The target is a bacterial acetyltransferase of the GCN5 family, enzymes that transfer acetyl groups from acetyl-CoA. The site is a largely polar surface of strands, loops and helices, mixing charged side chains with a few hydrophobic ones.

Target sequence: MNNFVISKDKSLLELDTIYSWLQHSYWASKRSKNKIKKSIENSVCYGVYDGDKQIGFARVITDWTVMYWLCDVIIDEKYRGQGIGKKLIEEVIHDDDFKDLFGYLGTKDAHTFYEAFGFVQEQEKVMIRTPDYLRNE

The starting binder is a nanobody: DVQLVESGGGVVQPGGSLRLSCVASGYSISFFLMGWYRQAPGKEREKVAHIYRDGETYYADSAKGRFTISRDESKNTVYLQMNSLRPEDTAAYYCRAVNRQEQVVYWGQGTLVTVSS

Folding the sequences together gives this model.
């Protein structure tokens, strides 16, 4: 059985790997490496590791008191289907820093996955404002 | 505890070469992903190269074709061969050892490389 490590130690993160994953995501393909680095500096971040290699990532934005927003959840394509995403989300929702806070996330197509952890679709409570540099004319 | 000691830095003219060494003590380098980073004055530290435990290597774009990372487990040493040096390679160079399974990271104290006429 593979023994994956999940850690909040940002010094273990591999920025080039995270950048490559985000460049190929539907939500962050235009995010610069500098923005990614700054977002990591200002968030709680989880890395998932198999030996030397980073195989997963999650980023949590929080005020430490009321709520958090779960962002940028990625599992390396080669490692999907092995329950690693489940273990990563369990680590987040059971974290002493977050377990008693309101948890928020956005997802295009993973609703059923997140519902297994108690997330509920709230159709009328969330509004989105798109920044100018991502808006179509 | 693991200690990393870099050496081989110095002053060279543009186009010159240097070979940096990082000698580890406390554990075998085979236990770690080993890397070289650098930091120029007023800039953030950046990766130059690393070598995985299985021998696979990675190079930053600024280093490709000019720098070679290697290791010698019998001497517990990691090297960075730097060829065709340029003034923009001027920096303090740091050795890094990481084991993500044990969640540990070690840094050396650095060795200074100056490339100038």
């Amino acid at each position: 059985m593979n023994n994956f490590v999940i850690s909040k130690d940002k010094s273990l993160l591999e920025l080039d790997t995270i950048y490559s994953w985000l460049q190929h995501s539907y939500w962050a393909s235009k995010r610069s490496k500098n923005k990614i680095k700054k977002s990591i500096e200002n968030s709680v971040c989880y890395g998932v590791y198999d030996g030397d290699k980073q195989i997963g990532f999650a980023r949590v934005i929080t005020d430490w008191t009321v709520m958090y927003w779960l962002c940028d959840v990625i599992i390396d394509e080669k490692y999907r289907g092995q329950g690693i995403g489940k273990k990563l989300i369990e680590e987040v929702i059971h974290d002493d820093d977050f377990k008693d806070l309101f948890g928020y996330l956005g997802t295009k197509d993973a609703h059923t996955f997140y519902e297994a952890f108690g997330f509920v679709q709230e159709q009328e409570k969330v509004m989105i404002r798109t920044p100018d540099y991502l808006r179509n004319e | 505890d693991v200690q990393l000691v870099e050496s081989g830095g110095g002053v060279v003219q543009p186009g010159g070469s240097l070979r940096l060494s990082c000698v580890a003590s406390g554990y075998s380098i085979s236990f770690f992903l080993m890397g070289w980073y650098r930091q120029a004055p007023g800039k953030e530290r950046e990766k130059v190269a690393h070598i995985y435990r299985d021998g696979e290597t990675y190079y930053a774009d600024s280093a490709k074709g000019r720098f070679t990372i290697s290791r010698d487990e019998s001497k517990n040493t990691v090297y960075l061969q730097m060829n065709s040096l340029r003034p923009e390679d001027t920096a303090a160079y740091y050795c890094r050892a990481v084991n993500r399974q044990e969640q540990v990271v070690y840094w050396g104290q650095g060795t200074l490389v100056t490339v100038s006429s």

Residues are numbered sequentially along each chain, not by an antibody scheme. All structures and binding effects here are predictions and may be mistaken.

Initially, the binder's CDR3 lies against target Val5, Ser7, Ser11, Leu12, Glu14, Tyr49, Gly51 and Asp52. CDR1 also meets Asp52, while CDR2 reaches Asp16, Asp52 and Lys53. In the framework, binder Glu44 and Lys47 pair with target Lys37 and Glu14, respectively. Each round mutates the baseline, the best design so far.

## Round 1: R100Y

Versus the baseline, the R100Y variant is probably a far weaker binder. Arg100 in CDR3 forms a salt bridge with target Glu14, hydrogen-bonds to the backbone of Leu12 and Asp52, and packs against Leu12 and Tyr49. The variant has no reliable pose, plausibly because a rigid, neutral ring cannot replace a flexible cation between acidic residues.

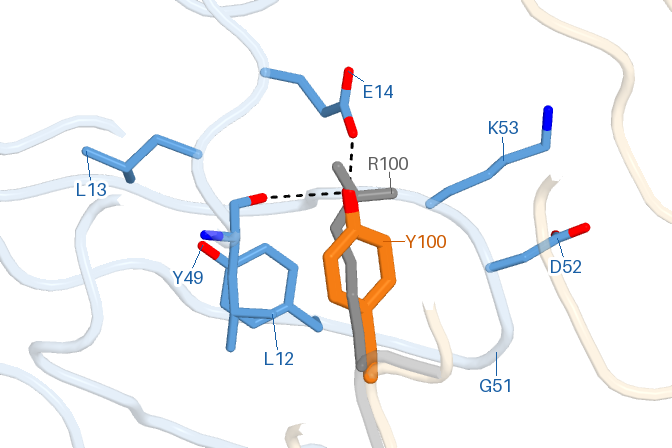
R100Y near target Leu12, Glu14, Tyr49 and Asp52, with the old side chain gray, the new one orange and target residues blue. These views use one predicted model apiece and draw its polar contacts as dashes; only those that persist from model to model count as bonds in the text.

## Round 2: Q101L

Carrying Q101L, the binder is predicted to interact much more weakly than the baseline does. Gln101 in CDR3 rests against target Gly51, and with leucine the binder's placement becomes uncertain. This loop may suit a polar amide better than a branched hydrocarbon, though that modest contact hardly explains so large a loss.

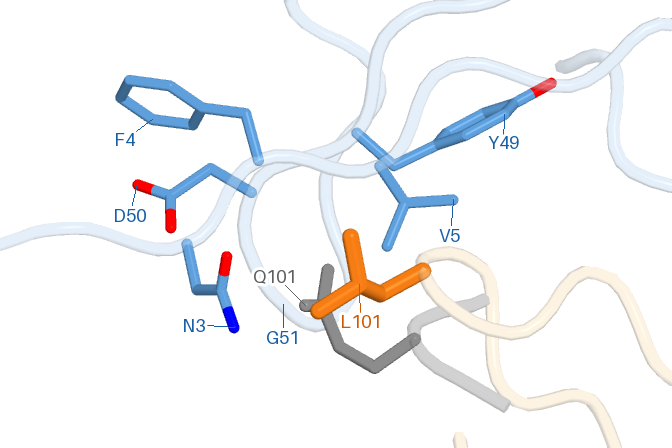
Q101L beside target Tyr49, Asp50 and Gly51.

## Round 3: Y52K + Q101E + V104L

With Y52K + Q101E + V104L, affinity will probably fall sharply. Binder Tyr52 in CDR2 packs on target Asp52 and Lys53, Gln101 meets Gly51, and Val104 in CDR3 grazes Leu12. No dependable complex emerges. The new lysine could repel target Lys53, and the glutamate the nearby Asp50, but the mutations' effects cannot be separated.

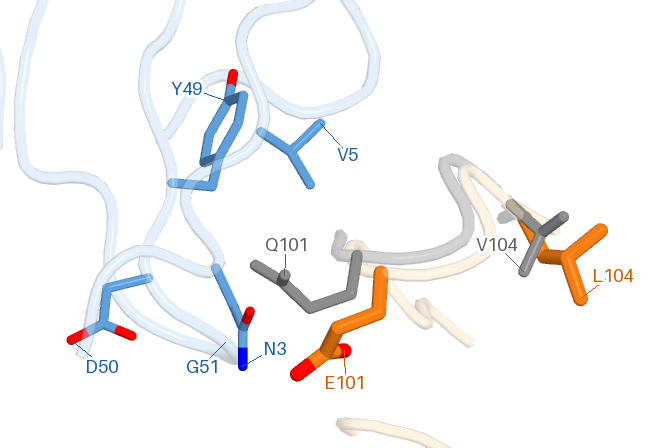
Q101E and V104L with target Val5, Tyr49, Asp50 and Gly51.

## Round 4: L33N + R100L + Q103T

L33N + R100L + Q103T is predicted to weaken binding greatly, leaving no clear pose. Leu33 in CDR1 packs on target Asp52, while Gln103 in CDR3 lies on Val5 and Leu12 and hydrogen-bonds to Ser7. Threonine may be too short for that role, and leucine cannot keep Arg100's salt bridge. Any of the changes could contribute.

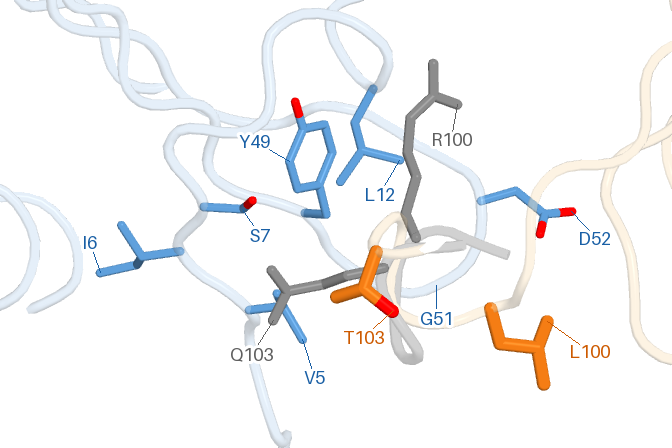
R100L and Q103T near target Val5, Ser7, Leu12, Tyr49 and Asp52.

## Round 5: L33K + Y58F + R96W

Consider L33K + Y58F + R96W. Relative to the baseline, predicted affinity is much lower. Tyr58 in CDR2 hydrogen-bonds to target Asp16, and Arg96 in CDR3 to the Ser11 backbone. Phenylalanine lacks the hydroxyl, tryptophan reshapes the donor, and lysine puts charge where Leu33 packs. With no trustworthy pose, the cause remains open.

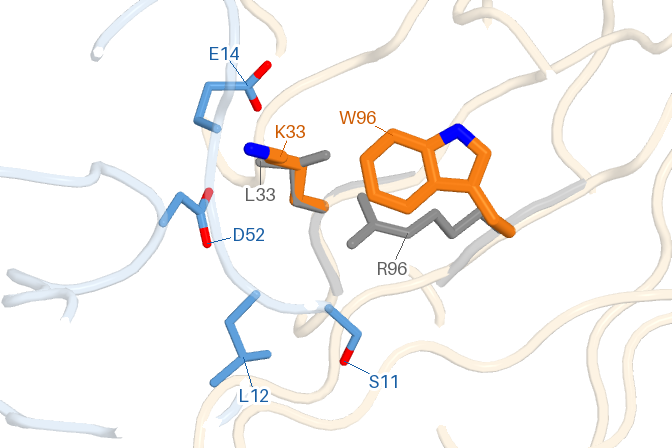
L33K and R96W with target Ser11, Leu12, Glu14 and Asp52.

## Round 6: Y52L

Versus the baseline, the Y52L variant is probably the stronger binder. Tyrosine packs on target Asp52 and Lys53, whereas leucine in this model touches only Asp52. No added contact explains the gain, though a smaller side chain may let CDR2 settle more comfortably. Y52L joins the baseline.

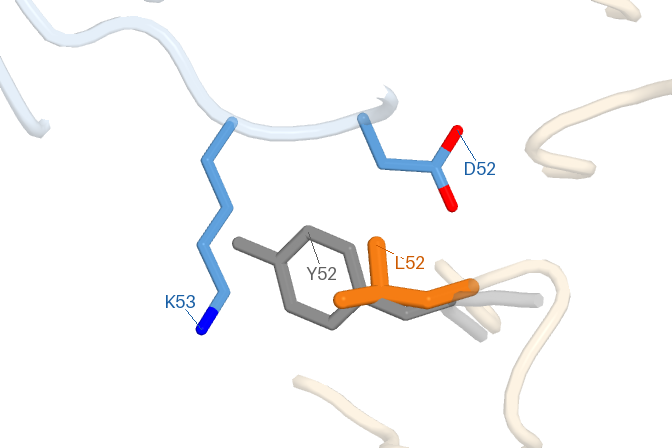
Y52L against target Asp52 and Lys53.

## Round 7: Y58H + Q103N + V104T

Carrying Y58H + Q103N + V104T, the binder is expected to form a far weaker interaction than the baseline. Its position on the target is unresolved. Shorter side chains may miss the hydrogen bonds from Tyr58 to target Asp16 and from Gln103 to Ser7, while threonine adds polarity near Leu12. None is tested alone.

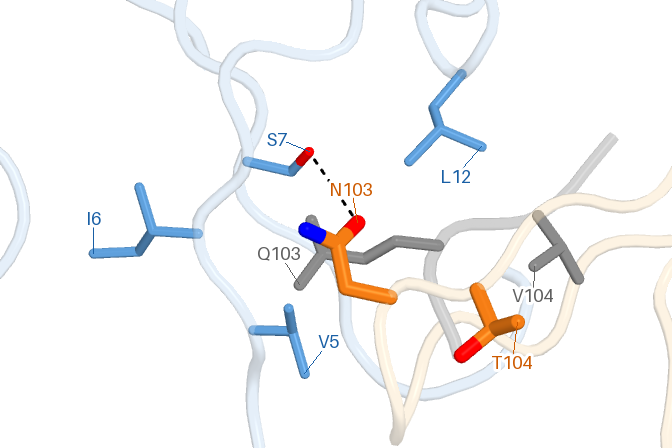
Q103N and V104T near target Val5, Ser7 and Leu12.

## Round 8: R53Y

With R53Y, affinity will probably drop steeply. Arg53 in CDR2 holds target Asp52 through packing, a salt bridge and a backbone hydrogen bond. Tyrosine could in principle keep the backbone bond, yet gives no convincing pose, which suggests that the charge pairing matters.

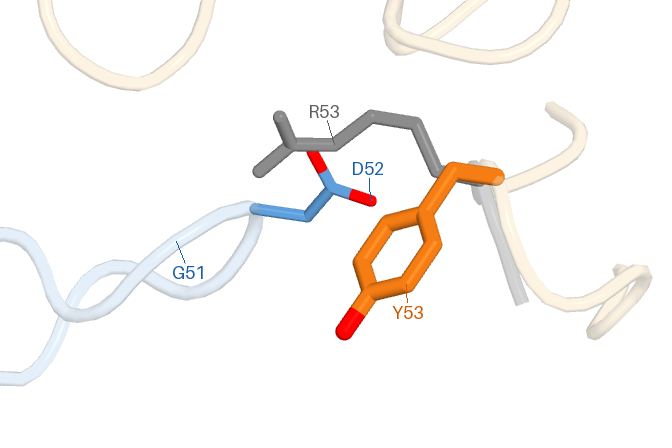
R53Y beside target Gly51 and Asp52.

## Round 9: L33M + Y58W + R100K

L33M + Y58W + R100K is predicted to improve binding greatly. Met33 packs on target Asp52, as leucine does. Trp58 trades tyrosine's hydrogen bond to Asp16 for packing against it, and framework Lys47 gains a salt bridge with Asp16.

Lys100 keeps the Glu14 salt bridge, the Leu12 backbone hydrogen bond and the Tyr49 contact. It gives up the bond to the Asp52 backbone and the packing on Leu12, and now packs against Glu14 and Asp52. Retaining the charge while adjusting the fit may be what helps, but no single mutation can be credited. All three enter the baseline.

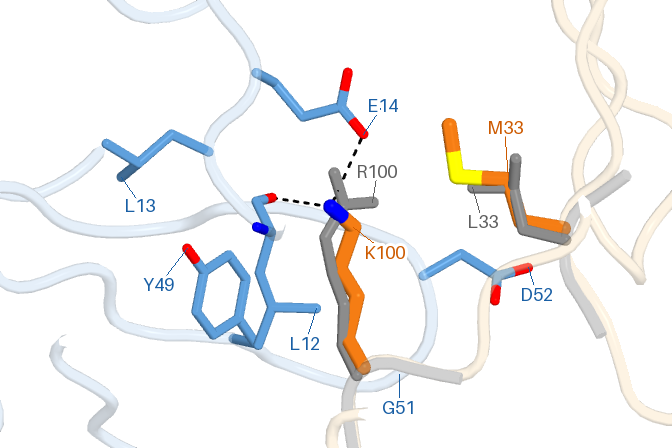
R100K and L33M with target Leu12, Glu14, Tyr49 and Asp52.

## Round 10: K100T

Consider K100T. Against the new baseline, computed affinity is far lower, and the docking is uncertain. Short, neutral threonine cannot form Lys100's salt bridge with target Glu14 and probably falls short of the Leu12 backbone.

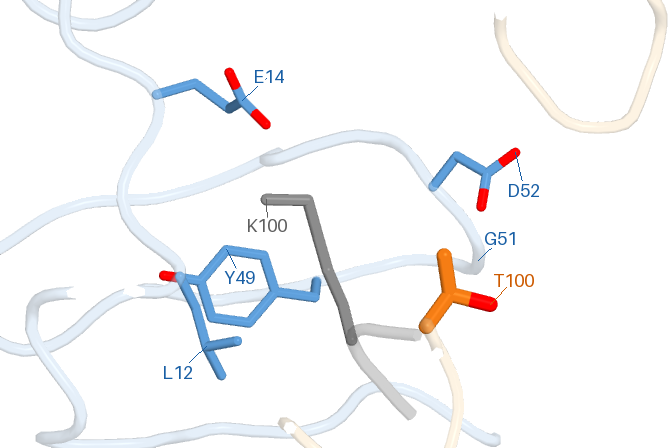
K100T near target Leu12, Glu14, Tyr49 and Asp52.

## Round 11: K100L

Versus the baseline, the K100L variant is probably much the weaker binder. Leucine offers hydrocarbon that might pack on target Tyr49, but nothing for Glu14 or the Leu12 backbone. No credible pose results, suggesting that packing cannot substitute for lysine's charged tip.

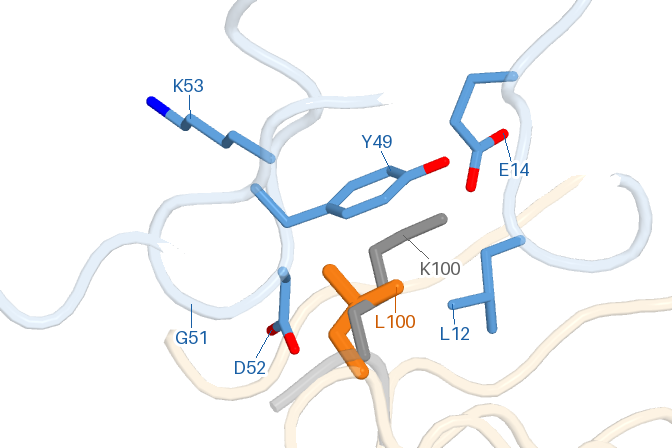
K100L among target Leu12, Glu14, Tyr49 and Asp52.

## Round 12: L52F + R96Q + K100N

Carrying L52F + R96Q + K100N, the binder should interact far more weakly than the baseline, and its modelled orientation is unreliable. Binder Leu52, which in the current baseline touches both target Asp52 and Lys53, becomes bulkier, and Arg96's donor to Ser11 is shortened. Losing the charge at position 100 could be enough, judging from earlier rounds, but is not isolated here.

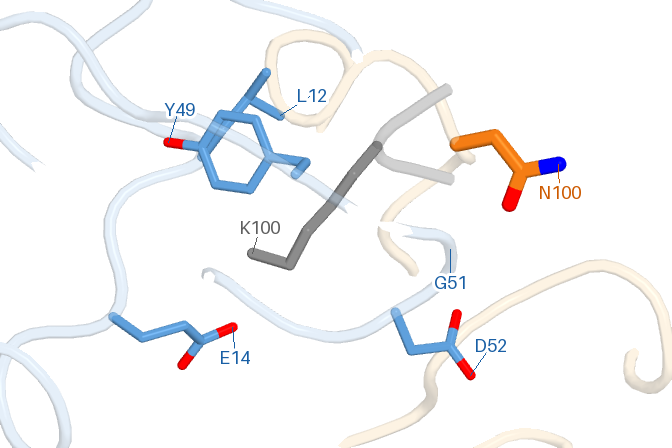
K100N with target Leu12, Glu14, Tyr49 and Asp52.

## Round 13: V98A

With V98A, affinity will probably decrease substantially. Val98 in CDR3 only brushes target Leu12, yet the alanine variant has no well-defined pose. The contacts do not account for this; valine may help support the loop's shape.

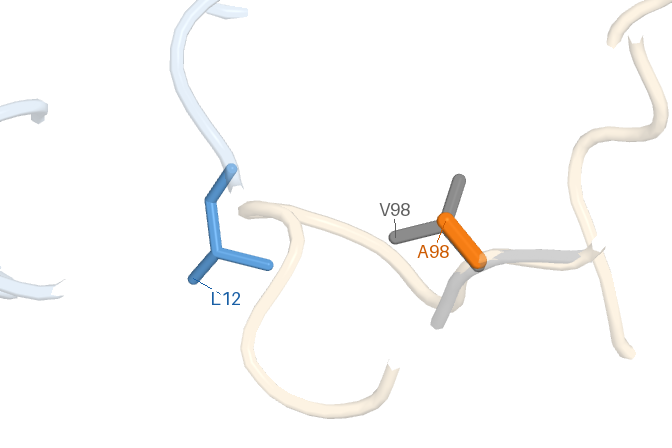
V98A next to target Leu12.

## Round 14: M33D

M33D is expected to weaken binding severely. Met33 packs on target Asp52, so the mutation would bring carboxylates together, with Glu14 also nearby. Repulsion and lost packing are plausible reasons why no convincing complex forms in the model.

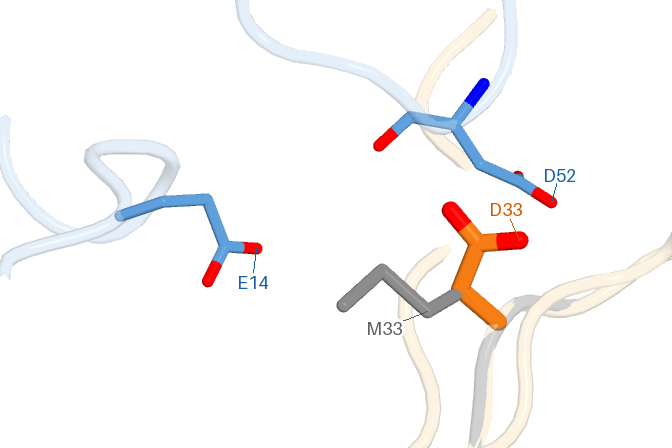
M33D near target Glu14 and Asp52.

## Round 15: L52H + Q101M + Q103Y

Consider L52H + Q101M + Q103Y. Predicted affinity lies far below the baseline's, with no dependable pose. Gln101 in this baseline hydrogen-bonds to the target's Gly51 backbone, which methionine's side chain cannot mimic. Tyrosine may crowd Gln103's place by Val5 and Ser7, and histidine makes binder position 52 more polar. Their individual costs are unknown.

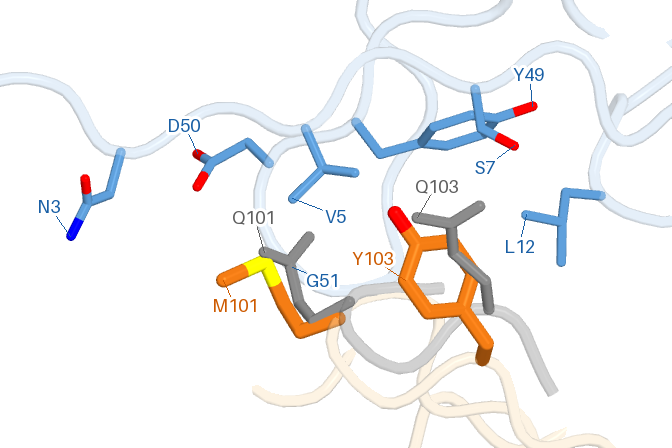
Q101M and Q103Y with target Val5, Ser7, Leu12 and Gly51.

## Round 16: L52I + R96Y + V105I

Versus the baseline, the L52I + R96Y + V105I variant is probably a much weaker binder. Isoleucine shifts the branch point facing target Asp52 and Lys53, and tyrosine may lose Arg96's bond to Ser11. Val105 in CDR3, which skims Ser11 and Leu12, grows larger. The binder cannot be placed reliably, and no one mutation can be blamed.

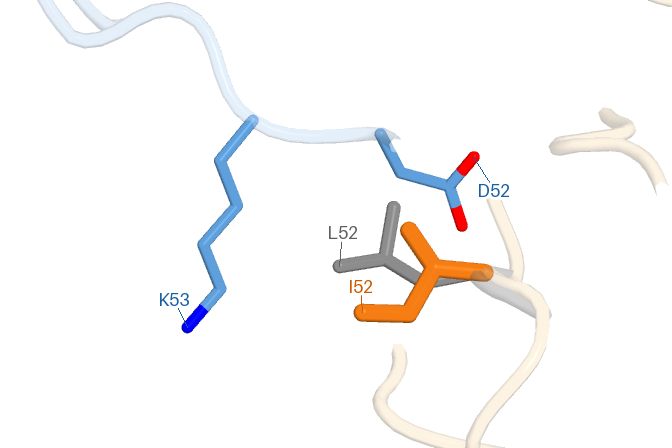
L52I against target Asp52 and Lys53.

## What the predictions favor

The best design comes from round 9 and carries L33M + Y52L + Y58W + R100K. Its modelled interface is confident, and it is predicted to bind far better than the starting nanobody.

Final sequence: DVQLVESGGGVVQPGGSLRLSCVASGYSISFFMMGWYRQAPGKEREKVAHILRDGETWYADSAKGRFTISRDESKNTVYLQMNSLRPEDTAAYYCRAVNKQEQVVYWGQGTLVTVSS

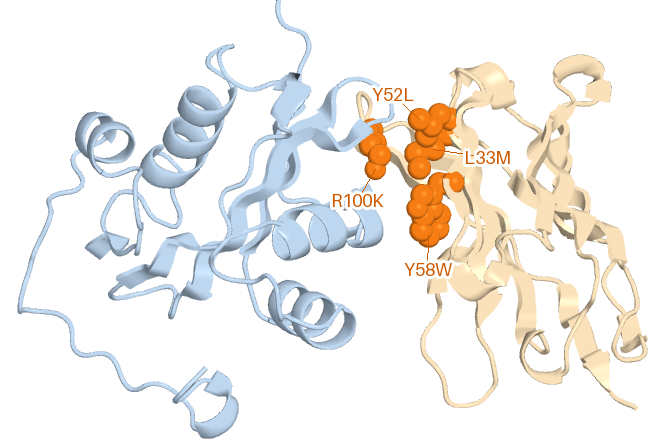
The final complex, with the target pale blue, the binder pale orange and the side chains that differ from the start as orange spheres.

The predictions favor long, positive side chains facing the target's acidic residues: lysine or arginine at binder position 100 for Glu14 and the Leu12 backbone, and Arg53 for Asp52. Around these they favor nonpolar packing, with Met33 and Leu52 against target Asp52 and Trp58 against Asp16. Of these packing residues, only Leu52 shows a benefit on its own.

The best model also keeps hydrogen bonds from binder Arg96, Gln101 and Gln103 to target Ser11, Gly51 and Ser7, respectively, although Arg96 and Gln103 are only ever changed alongside other residues. Further salt bridges, never mutated, link binder Lys47 to Glu14 and Asp16, Glu44 to Lys37, and Glu56 to Lys53.

The changes to avoid, on these predictions, are a neutral residue at binder position 100, tyrosine at 53, aspartate at 33, leucine at 101, and trimming Val98 to alanine, however slight its contact appears.